# A minibinder against a GNAT family acetyltransferase

The starting design is a 93-residue helical minibinder that lays its third and fourth helices against a GNAT family acetyltransferase from Paenibacillaceae. All structures and binding outcomes described here come from computational prediction, and none from measurement.

Target sequence, possibly one domain of the protein: MKGRCNVLERIQSDRLNQPDILELLSYSVFPSSGAMGKAVALYKDQAEFELYGYKEGEVYIGIIGFQMDHAGNLAIHHLAVDPEYRQMGYGRGQILEILALKKPVTLTAETDEDAVEFYRNIGFSISSLGELYPGTERFRCVYEAEPEIE

Starting binder sequence: PSLLLRTIKDSVQQLKDFVAKNPEKVPGVDPQIIEDAEKEIDSIPDSQGLQKYRVLRKLARTLLLLTDNEEFKDIIFGIKVTAGKAFEAYKNQ

This is the structural model for those sequences.
């Protein structure tokens, strides 16, 4: 990966209507009636849910949305990179920056067969959650972060 | 015959069909907007899949500004996901 230029920025709830943010979020949401509205509502209405974005110039090219509990567990709910910027390390970079920024004890994600290798290659432990229908296998991804000395 | 070119063509057709069949659900959407984007895509050589893909993305953004209809928005988001996957495959050829 070349030219790391920016760090993740917190996206405030009053900015969730911006077209580039909505487009990025849509890549991580199953396209079904109401799903986008529910995803936006998480980051608008729920204080424990945070959305961060990564810019190239003035346009967001990646987002990571998560919930962090008081025990230090961080659950990733949305992770997306603009299709023109994929396979350039931005997805991995967003996870690494959240690890540095939030310093969670545990980082988790739930994903599908298309994305599970991405998490495995970063170092997540993978376990199957089974298949409700053919082709719908879900996976739990867990990363145990080492505590940092203050 | 790339997956990207077929995906773009099918995506534009799906948008056209929805608006033609459901004008009352999308009163702010002039069908000419989609037809103009189709003409622009058709004018771009098939060897320039990136440029065709960018026109489709611009069309999708424009349509999202013109409608509050959730069914149409879900169609547009589905197109974005499908075309994005096709573009990723195209980019890696």
């Amino acid at each position: 990966m070349k030219g790391r230029c920016n760090v993740l920025e917190r996206i405030q709830s009053d900015r969730l209507n911006q077209p580039d943010i909505l487009e990025l979020l849509s890549y991580s949401v199953f396209p079904s009636s109401g799903a986008m509205g529910k995803a936006v509502a998480l980051y608008k209405d729920q204080a424990e849910f945070e959305l961060y974005g990564y810019k190239e110039g003035e346009v967001y090219i990646g987002i990571i949305g998560f919930q962090m509990d008081h025990a230090g567990n961080l659950a990733i709910h949305h992770l997306a990179v603009d299709p023109e910027y994929r396979q350039m390390g931005y997805g991995r970079g967003q996870i690494l920056e959240i690890l540095a920024l939030k310093k969670p004890v545990t980082l988790t994600a739930e994903t599908d067969e298309d994305a599970v290798e991405f998490y495995r290659n970063i170092g997540f432990s993978i376990s199957s959650l089974g298949e409700l229908y053919p082709g719908t296998e879900r996976f739990r991804c867990v990363y145990e972060a080492e505590p940092e000395i203050e | 015959p790339s997956l990207l070119l077929r995906t773009i063509k099918d995506s534009v057709q799906q948008l056209k069909d929805f608006v033609a069949k459901n004008p009352e659900k999308v009163p702010g959407v002039d069908p000419q907007i989609i037809e103009d984007a189709e003409k622009e895509i058709d004018s771009i050589p098939d060897s320039q899949g990136l440029q065709k893909y960018r026109v489709l993305r611009k069309l999708a953004r424009t349509l999202l500004l013109l409608t509050d209809n959730e069914e149409f928005k879900d169609i547009i988001f589905g197109i974005k996901v499908t075309a994005g996957k096709a573009f990723e495959a195209y980019k890696n050829q």

On binder helix 3, Arg57 forms salt bridges with the target's Glu23, Asp82 and Glu84, while Arg54 pairs with Glu84 and Tyr53 rests on Pro83. Helix 4 runs from Asp74, beside target Ser33, through Phe77, Lys80 and Val81, which face the target helix bearing Glu23, Ser26 and Tyr27. Further along, binder Lys85 pairs with target Asp114, and binder Phe87, Glu88 and Lys91 meet the target loop from Pro83 to Gln87.

## Around the target's Pro83 and Glu84

Round 1 makes the substitution L50H on helix 3, where the leucine only grazes target Glu84. Predicted binding is reduced. The variant cannot be placed on the target with confidence, and so faint an original contact does not explain the loss.

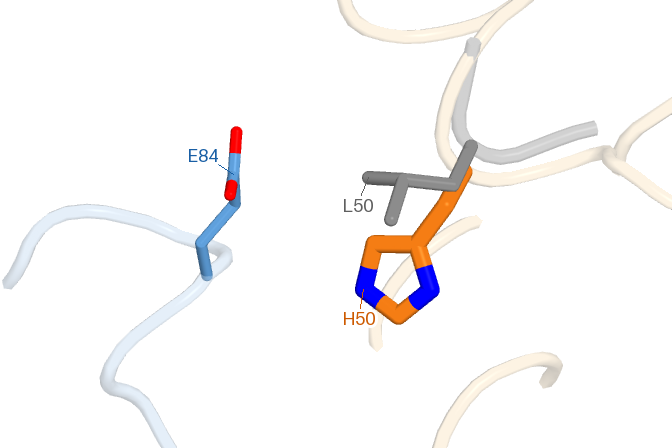
L50H beside target Glu84, with the old side chain in gray, the new one in orange and the target in blue. The close-ups each come from a single predicted structure, whose polar contacts are dashed; only those that persist from model to model count as bonds in the text.

Round 2 tries Y53V, replacing the tyrosine that lies against target Pro83. The result is a poorer predicted binder, with no reliable bound arrangement. Aromatic rings stack well on proline, and valine is probably too short to cover the same surface.

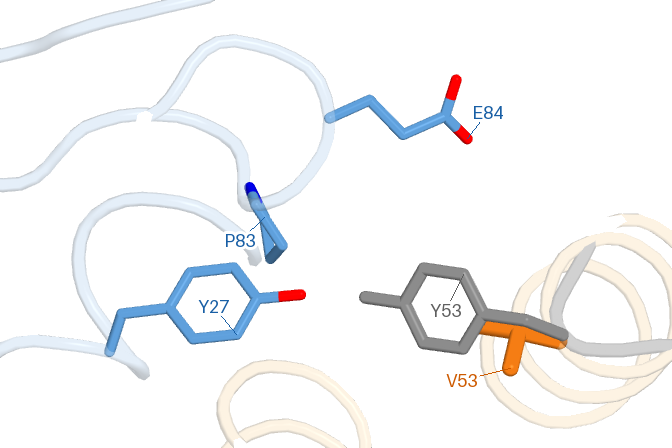
Y53V, overlaid on the earlier design's pose, with target Tyr27, Pro83 and Glu84.

In round 3, R57V replaces the arginine that bridges to target Glu23, Asp82 and Glu84. Predicted affinity is lower, and the binder's position becomes uncertain. A small hydrocarbon side chain presumably leaves this cluster of carboxylates short of a positive partner.

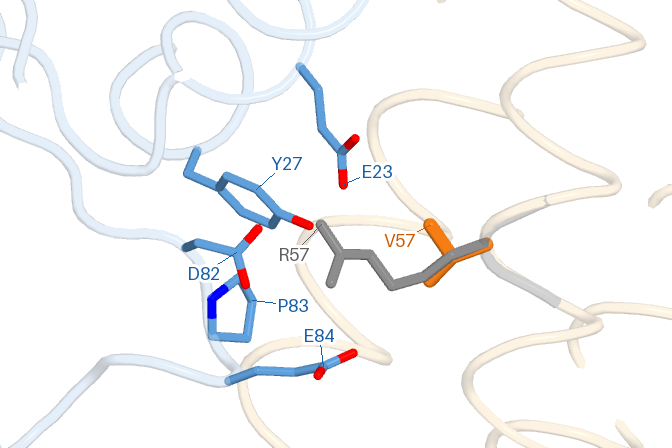
R57V, overlaid on the earlier design's pose, with target Glu23, Asp82, Glu84 and their neighbors.

Round 4 puts isoleucine in place of the ring on target Pro83, as Y53I. Predicted binding is reduced, and no dependable complex emerges. Isoleucine is larger than valine and still hydrophobic, which suggests that the site depends on the shape or reach of tyrosine as well.

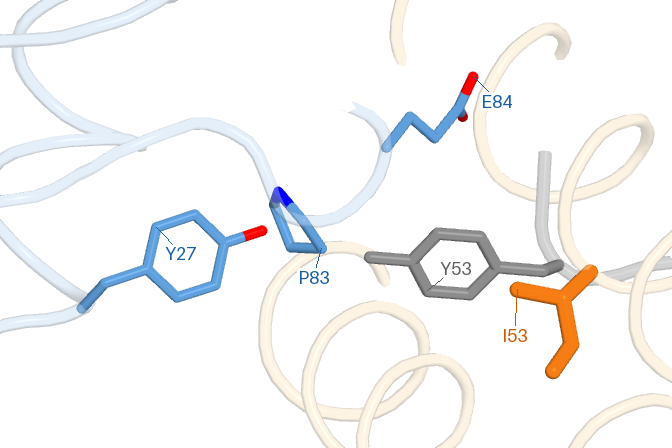
Y53I near target Tyr27, Pro83 and Glu84.

Round 5 approaches the same loop from helix 4 with F87I, where the phenylalanine covers target Pro83 and Glu84. This variant has lower predicted affinity. Its placement is unresolved, but a branched side chain may fit the loop less well than a flat ring. The starting design remains the current lead.

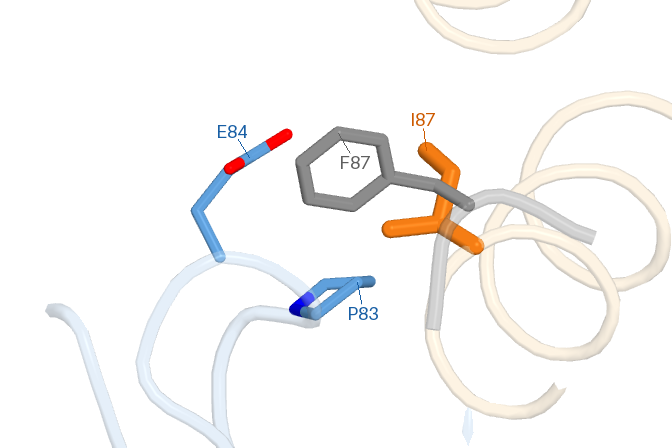
F87I against target Pro83 and Glu84.

## Target Pro31 and the acidic cluster

Round 6 introduces G78M on helix 4, at a glycine in marginal contact with target Pro31. Predicted binding is essentially unchanged. Methionine does settle onto Pro31, but the cost of ordering a flexible side chain may offset the added contact. The substitution is not kept.

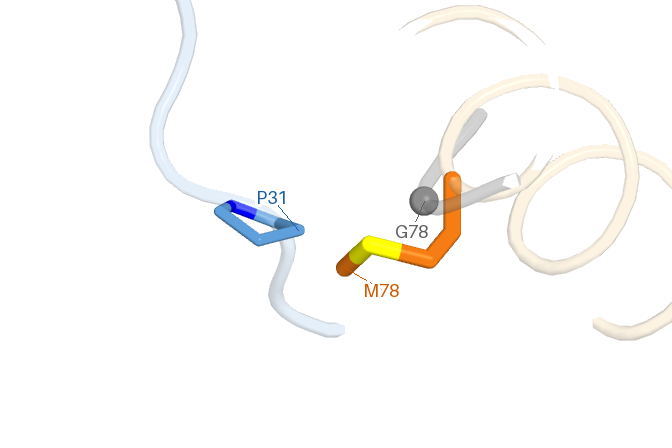
G78M next to target Pro31.

Round 7 makes R57K, exchanging the arginine paired with target Glu23, Asp82 and Glu84 for another basic residue. Predicted binding is improved, and this variant becomes the current lead.

Lys57 keeps the bridges to Asp82 and Glu84, though not to Glu23 in this model. Binder Tyr53 now meets target Glu84, binder Arg61 pairs with Asp82, and binder Leu64 reaches Pro19, while binder Glu88 loses its hydrogen bond to Gln87. Taken with R57V, this suggests that the positive charge matters and that the slimmer lysine lets neighboring side chains settle more closely.

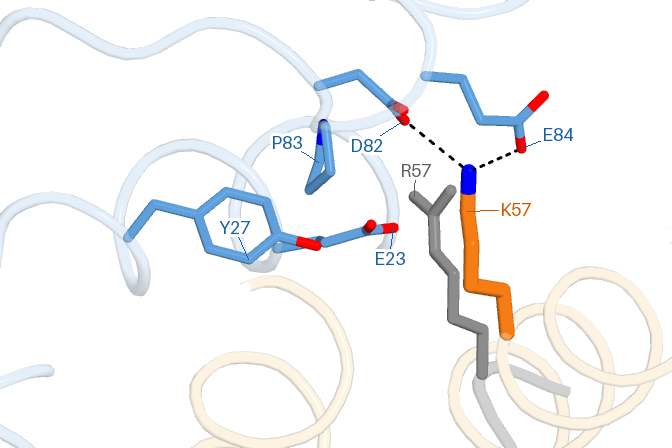
R57K among target Glu23, Tyr27, Asp82, Pro83 and Glu84.

## The target helix from Pro19 to Tyr27 and the adjoining loop

Round 8 adds a hydroxyl with F77Y, on a ring that sits against target Leu22, Ser26 and Met36. Predicted affinity is far lower, and the complex is no longer well defined. A likely reason is that this largely nonpolar site offers the hydroxyl neither room nor a well-placed hydrogen-bond partner.

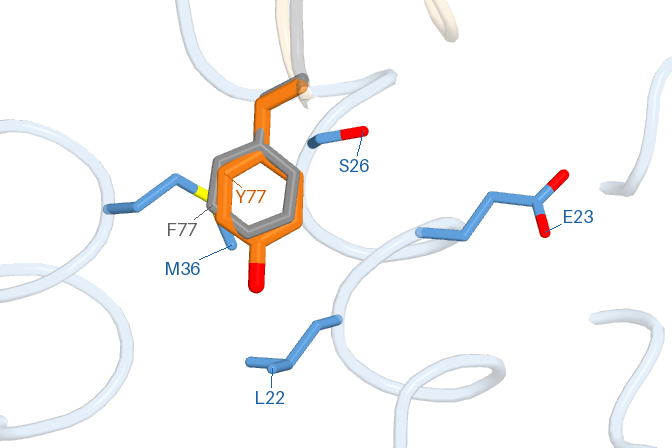
F77Y, overlaid on the earlier design's pose, with target Leu22, Glu23, Ser26 and Met36.

Round 9 tests R61L on helix 3. The arginine leans on target Pro19 and forms salt bridges with Glu23 and Asp82. The variant is a poorer predicted binder than the current lead.

Leu61 touches target Pro19, Leu22 and Glu23 but cannot form salt bridges. Elsewhere, binder Glu70, Phe77 and Lys80 gain contacts with target Ser33, Pro31 and Ser26, respectively, while binder Leu64, Phe77 and Lys80 lose their packing against Pro19, Leu22 and Glu23. The rearranged contacts apparently do not make up for the lost charge pairing.

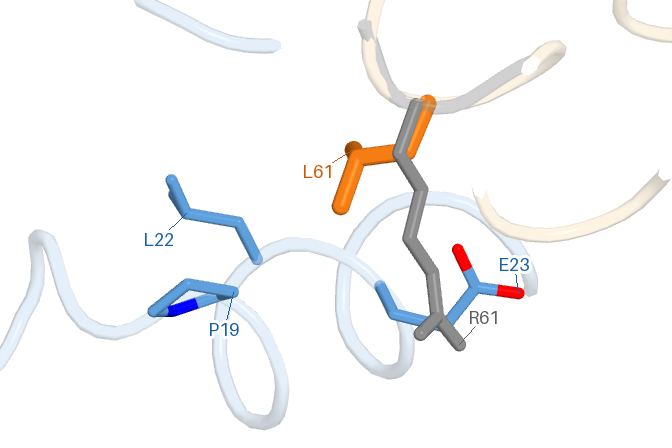
R61L, with the old binder overlaid on the new pose, near target Pro19, Leu22 and Glu23.

Round 10 enlarges a ring with Y53W, at a tyrosine that rests on target Glu84 in the current lead. Predicted binding is reduced. Tryptophan covers both Pro83 and Glu84, and binder Glu88 gains packing against target Arg86, so the contacts do not account for the result. With valine and isoleucine also behind, tyrosine seems the closest fit of those tried.

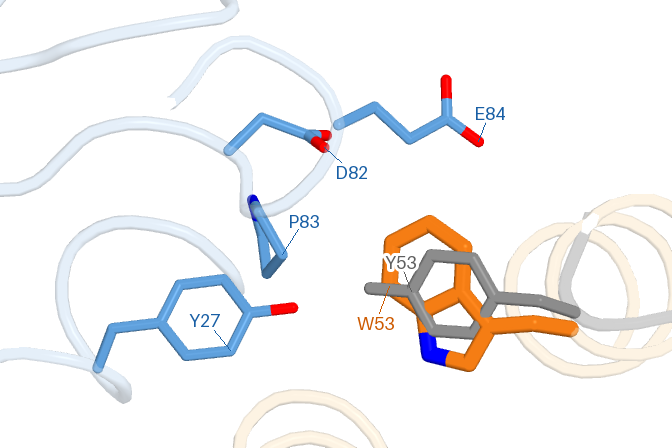
Y53W with target Tyr27, Asp82, Pro83 and Glu84.

In round 11, L64Y replaces the helix 3 leucine that touches target Pro19. The variant is a much poorer predicted binder, without a trustworthy docked position. The long, rigid tyrosine may crowd this end of the target helix, where leucine fits.

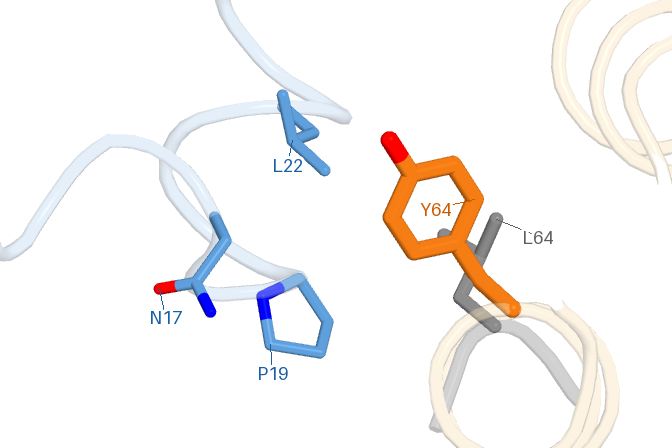
L64Y, overlaid on the earlier design's pose, with target Asn17, Pro19 and Leu22.

## Binder helix 2

Round 12 removes a negative charge with D42N, at a position that has no consistent contact with the target. Predicted affinity is about the same. Asparagine makes no lasting contact either, as expected for a site away from the interface, and the current lead keeps Asp42.

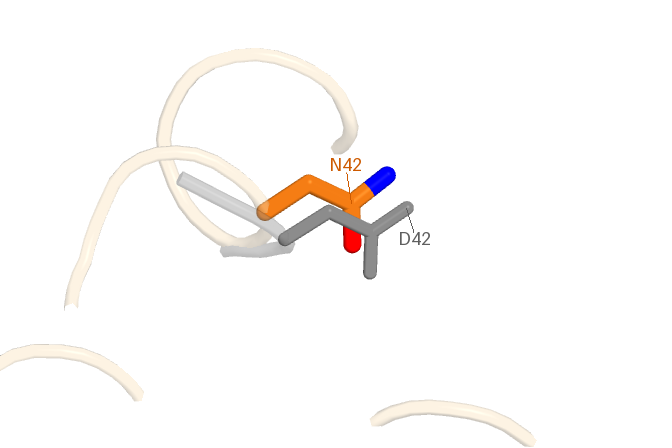
D42N, with no target residue near enough to be drawn.

## Binder helix 4 and the surface it faces

Round 13 makes V81Y, where the valine lies against target Ser26 and Tyr27. Predicted affinity is higher, and V81Y joins R57K in the current lead.

Tyr81 gives up Ser26 but stays on Tyr27 and extends over target Val29, Phe30 and Pro31. Binder Asp74 gains a hydrogen bond to the backbone of target Gly34, and binder Lys85 regains its salt bridge with Asp114, while binder Arg61 lets go of Pro19 and Asp82. The benefit probably comes from the ring covering a nonpolar stretch of loop beyond valine's reach.

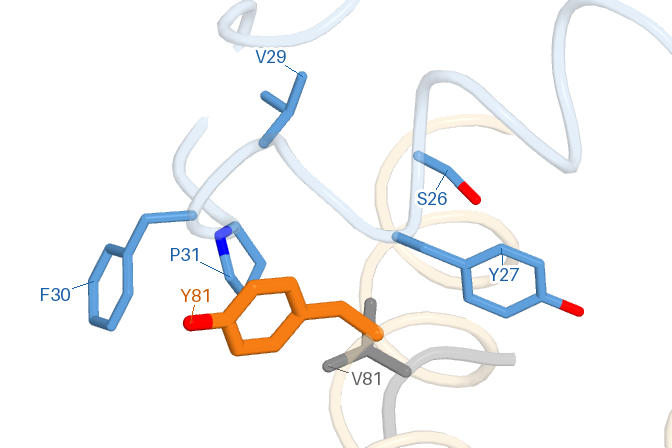
V81Y along target Ser26, Tyr27, Val29, Phe30 and Pro31.

Round 14 tries F87W, at the phenylalanine that covers target Pro83 and Glu84. Predicted binding is sharply reduced, and the model cannot settle on a binding mode. Aromatic character alone seems insufficient here, perhaps because the wider indole does not fit against the loop.

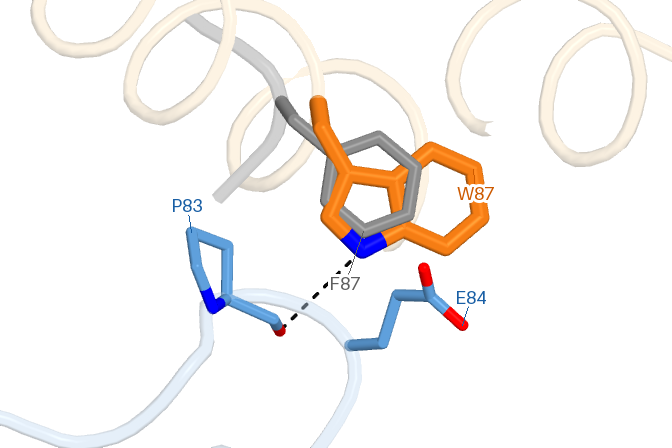
F87W beside target Pro83 and Glu84.

Round 15 makes D74T, replacing the aspartate that hydrogen bonds to the backbone of target Gly34. Predicted affinity is much lower, with no convincing placement of the binder. A carboxylate is a good acceptor for exposed backbone amides, and the neutral, branched threonine probably cannot reproduce that interaction.

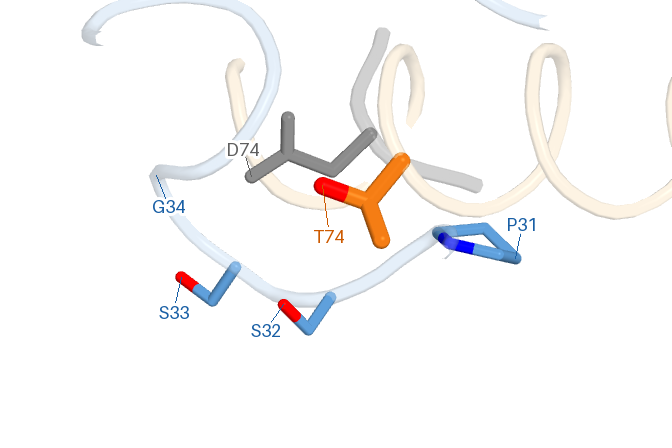
D74T at the target loop of Pro31, Ser32, Ser33 and Gly34.

Round 16 swaps the same aspartate, the partner of target Gly34, for a large ring with D74Y. This is a far poorer predicted binder, and its contacts cannot be read reliably. Both a small and a large hydroxyl-bearing residue fall short, pointing to a need for aspartate's charge or geometry.

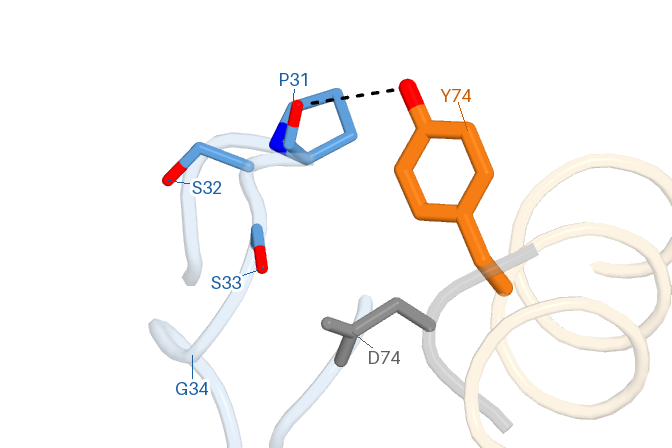
D74Y facing target Pro31, Ser32, Ser33 and Gly34.

Round 17 applies F87I to the current lead, removing the ring on target Pro83 and Glu84 with R57K and V81Y now present. Predicted binding is greatly reduced, and the bound position is again uncertain. The gains elsewhere do not compensate, and together with F87W this suggests that the site favors a flat ring of phenylalanine's size.

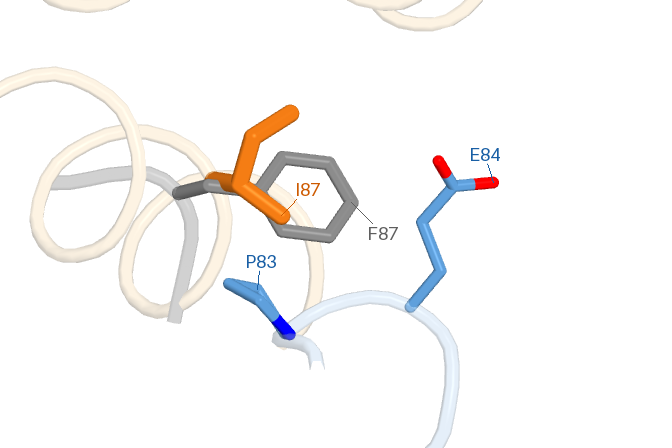
F87I next to target Pro83 and Glu84.

Round 18 introduces K80F, where the lysine both lies along target Glu23 and forms a salt bridge with it. Predicted binding is greatly improved, and the substitution is carried forward.

Phe80 rests on target Glu23 and Ser26. On helix 3, binder Arg61 returns to target Pro19 and binder Leu64 gains Leu22. An exposed salt bridge often contributes little because water competes for both charges, so a ring that buries the helix surface, including the carbon stem of Glu23, may be worth more. Glu23 also still has charged partners in binder Lys57 and Arg61 in this model.

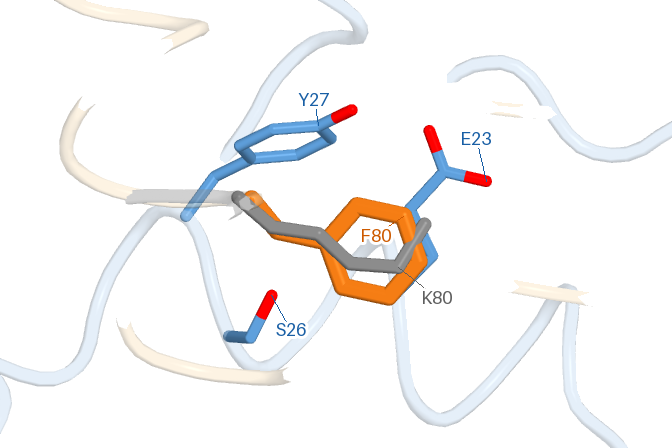
K80F against target Glu23, Ser26 and Tyr27.

## The whole interface

The best design overall combines R57K, K80F and V81Y. It is a far better predicted binder than the starting design, and its interface is modelled with confidence.

Final binder sequence: PSLLLRTIKDSVQQLKDFVAKNPEKVPGVDPQIIEDAEKEIDSIPDSQGLQKYRVLKKLARTLLLLTDNEEFKDIIFGIFYTAGKAFEAYKNQ

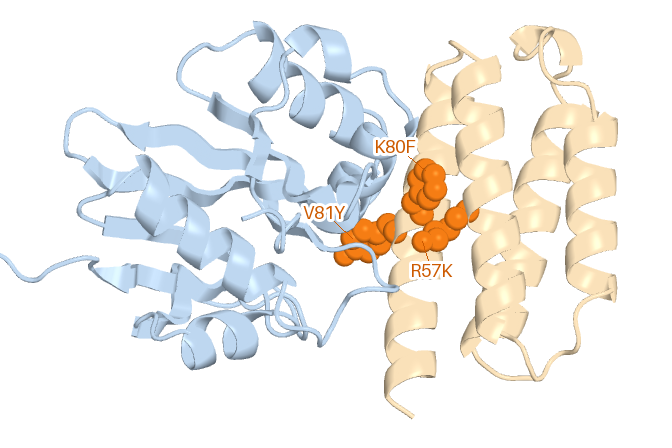
The final complex, with the target in pale blue, the binder in pale orange and the side chains changed by R57K, K80F and V81Y as orange spheres.

The predictions favor positive charge on binder helix 3, facing the target's Glu23, Asp82 and Glu84. Arg54, Lys57 and Arg61 supply it, with lysine preferred over arginine at position 57. Beside them, binder Leu64 and Leu65 give aliphatic cover to target Pro19, and binder Tyr53 and Phe87 set single rings against Pro83 and Glu84.

On helix 4 they favor an aromatic face: Phe77 on target Leu22, Ser26 and Met36, Phe80 on Glu23 and Ser26, and Tyr81 across Tyr27 and the Val29 to Pro31 loop. Binder Asp74 holds one end through the backbone of target Gly34. Binder Lys85, Glu88 and Lys91 make polar contacts at the other end, though no substitution tests their importance.

The predictions argue against hydrophobic replacements for the charges at binder positions 57 and 61, branched aliphatic residues or tryptophan at 53 and 87, tyrosine at 64 or 77, and threonine or tyrosine at 74. Among the substitutions tried, a larger side chain raises predicted affinity only at positions 80 and 81, where a ring can lie along the target helix and the loop that follows it.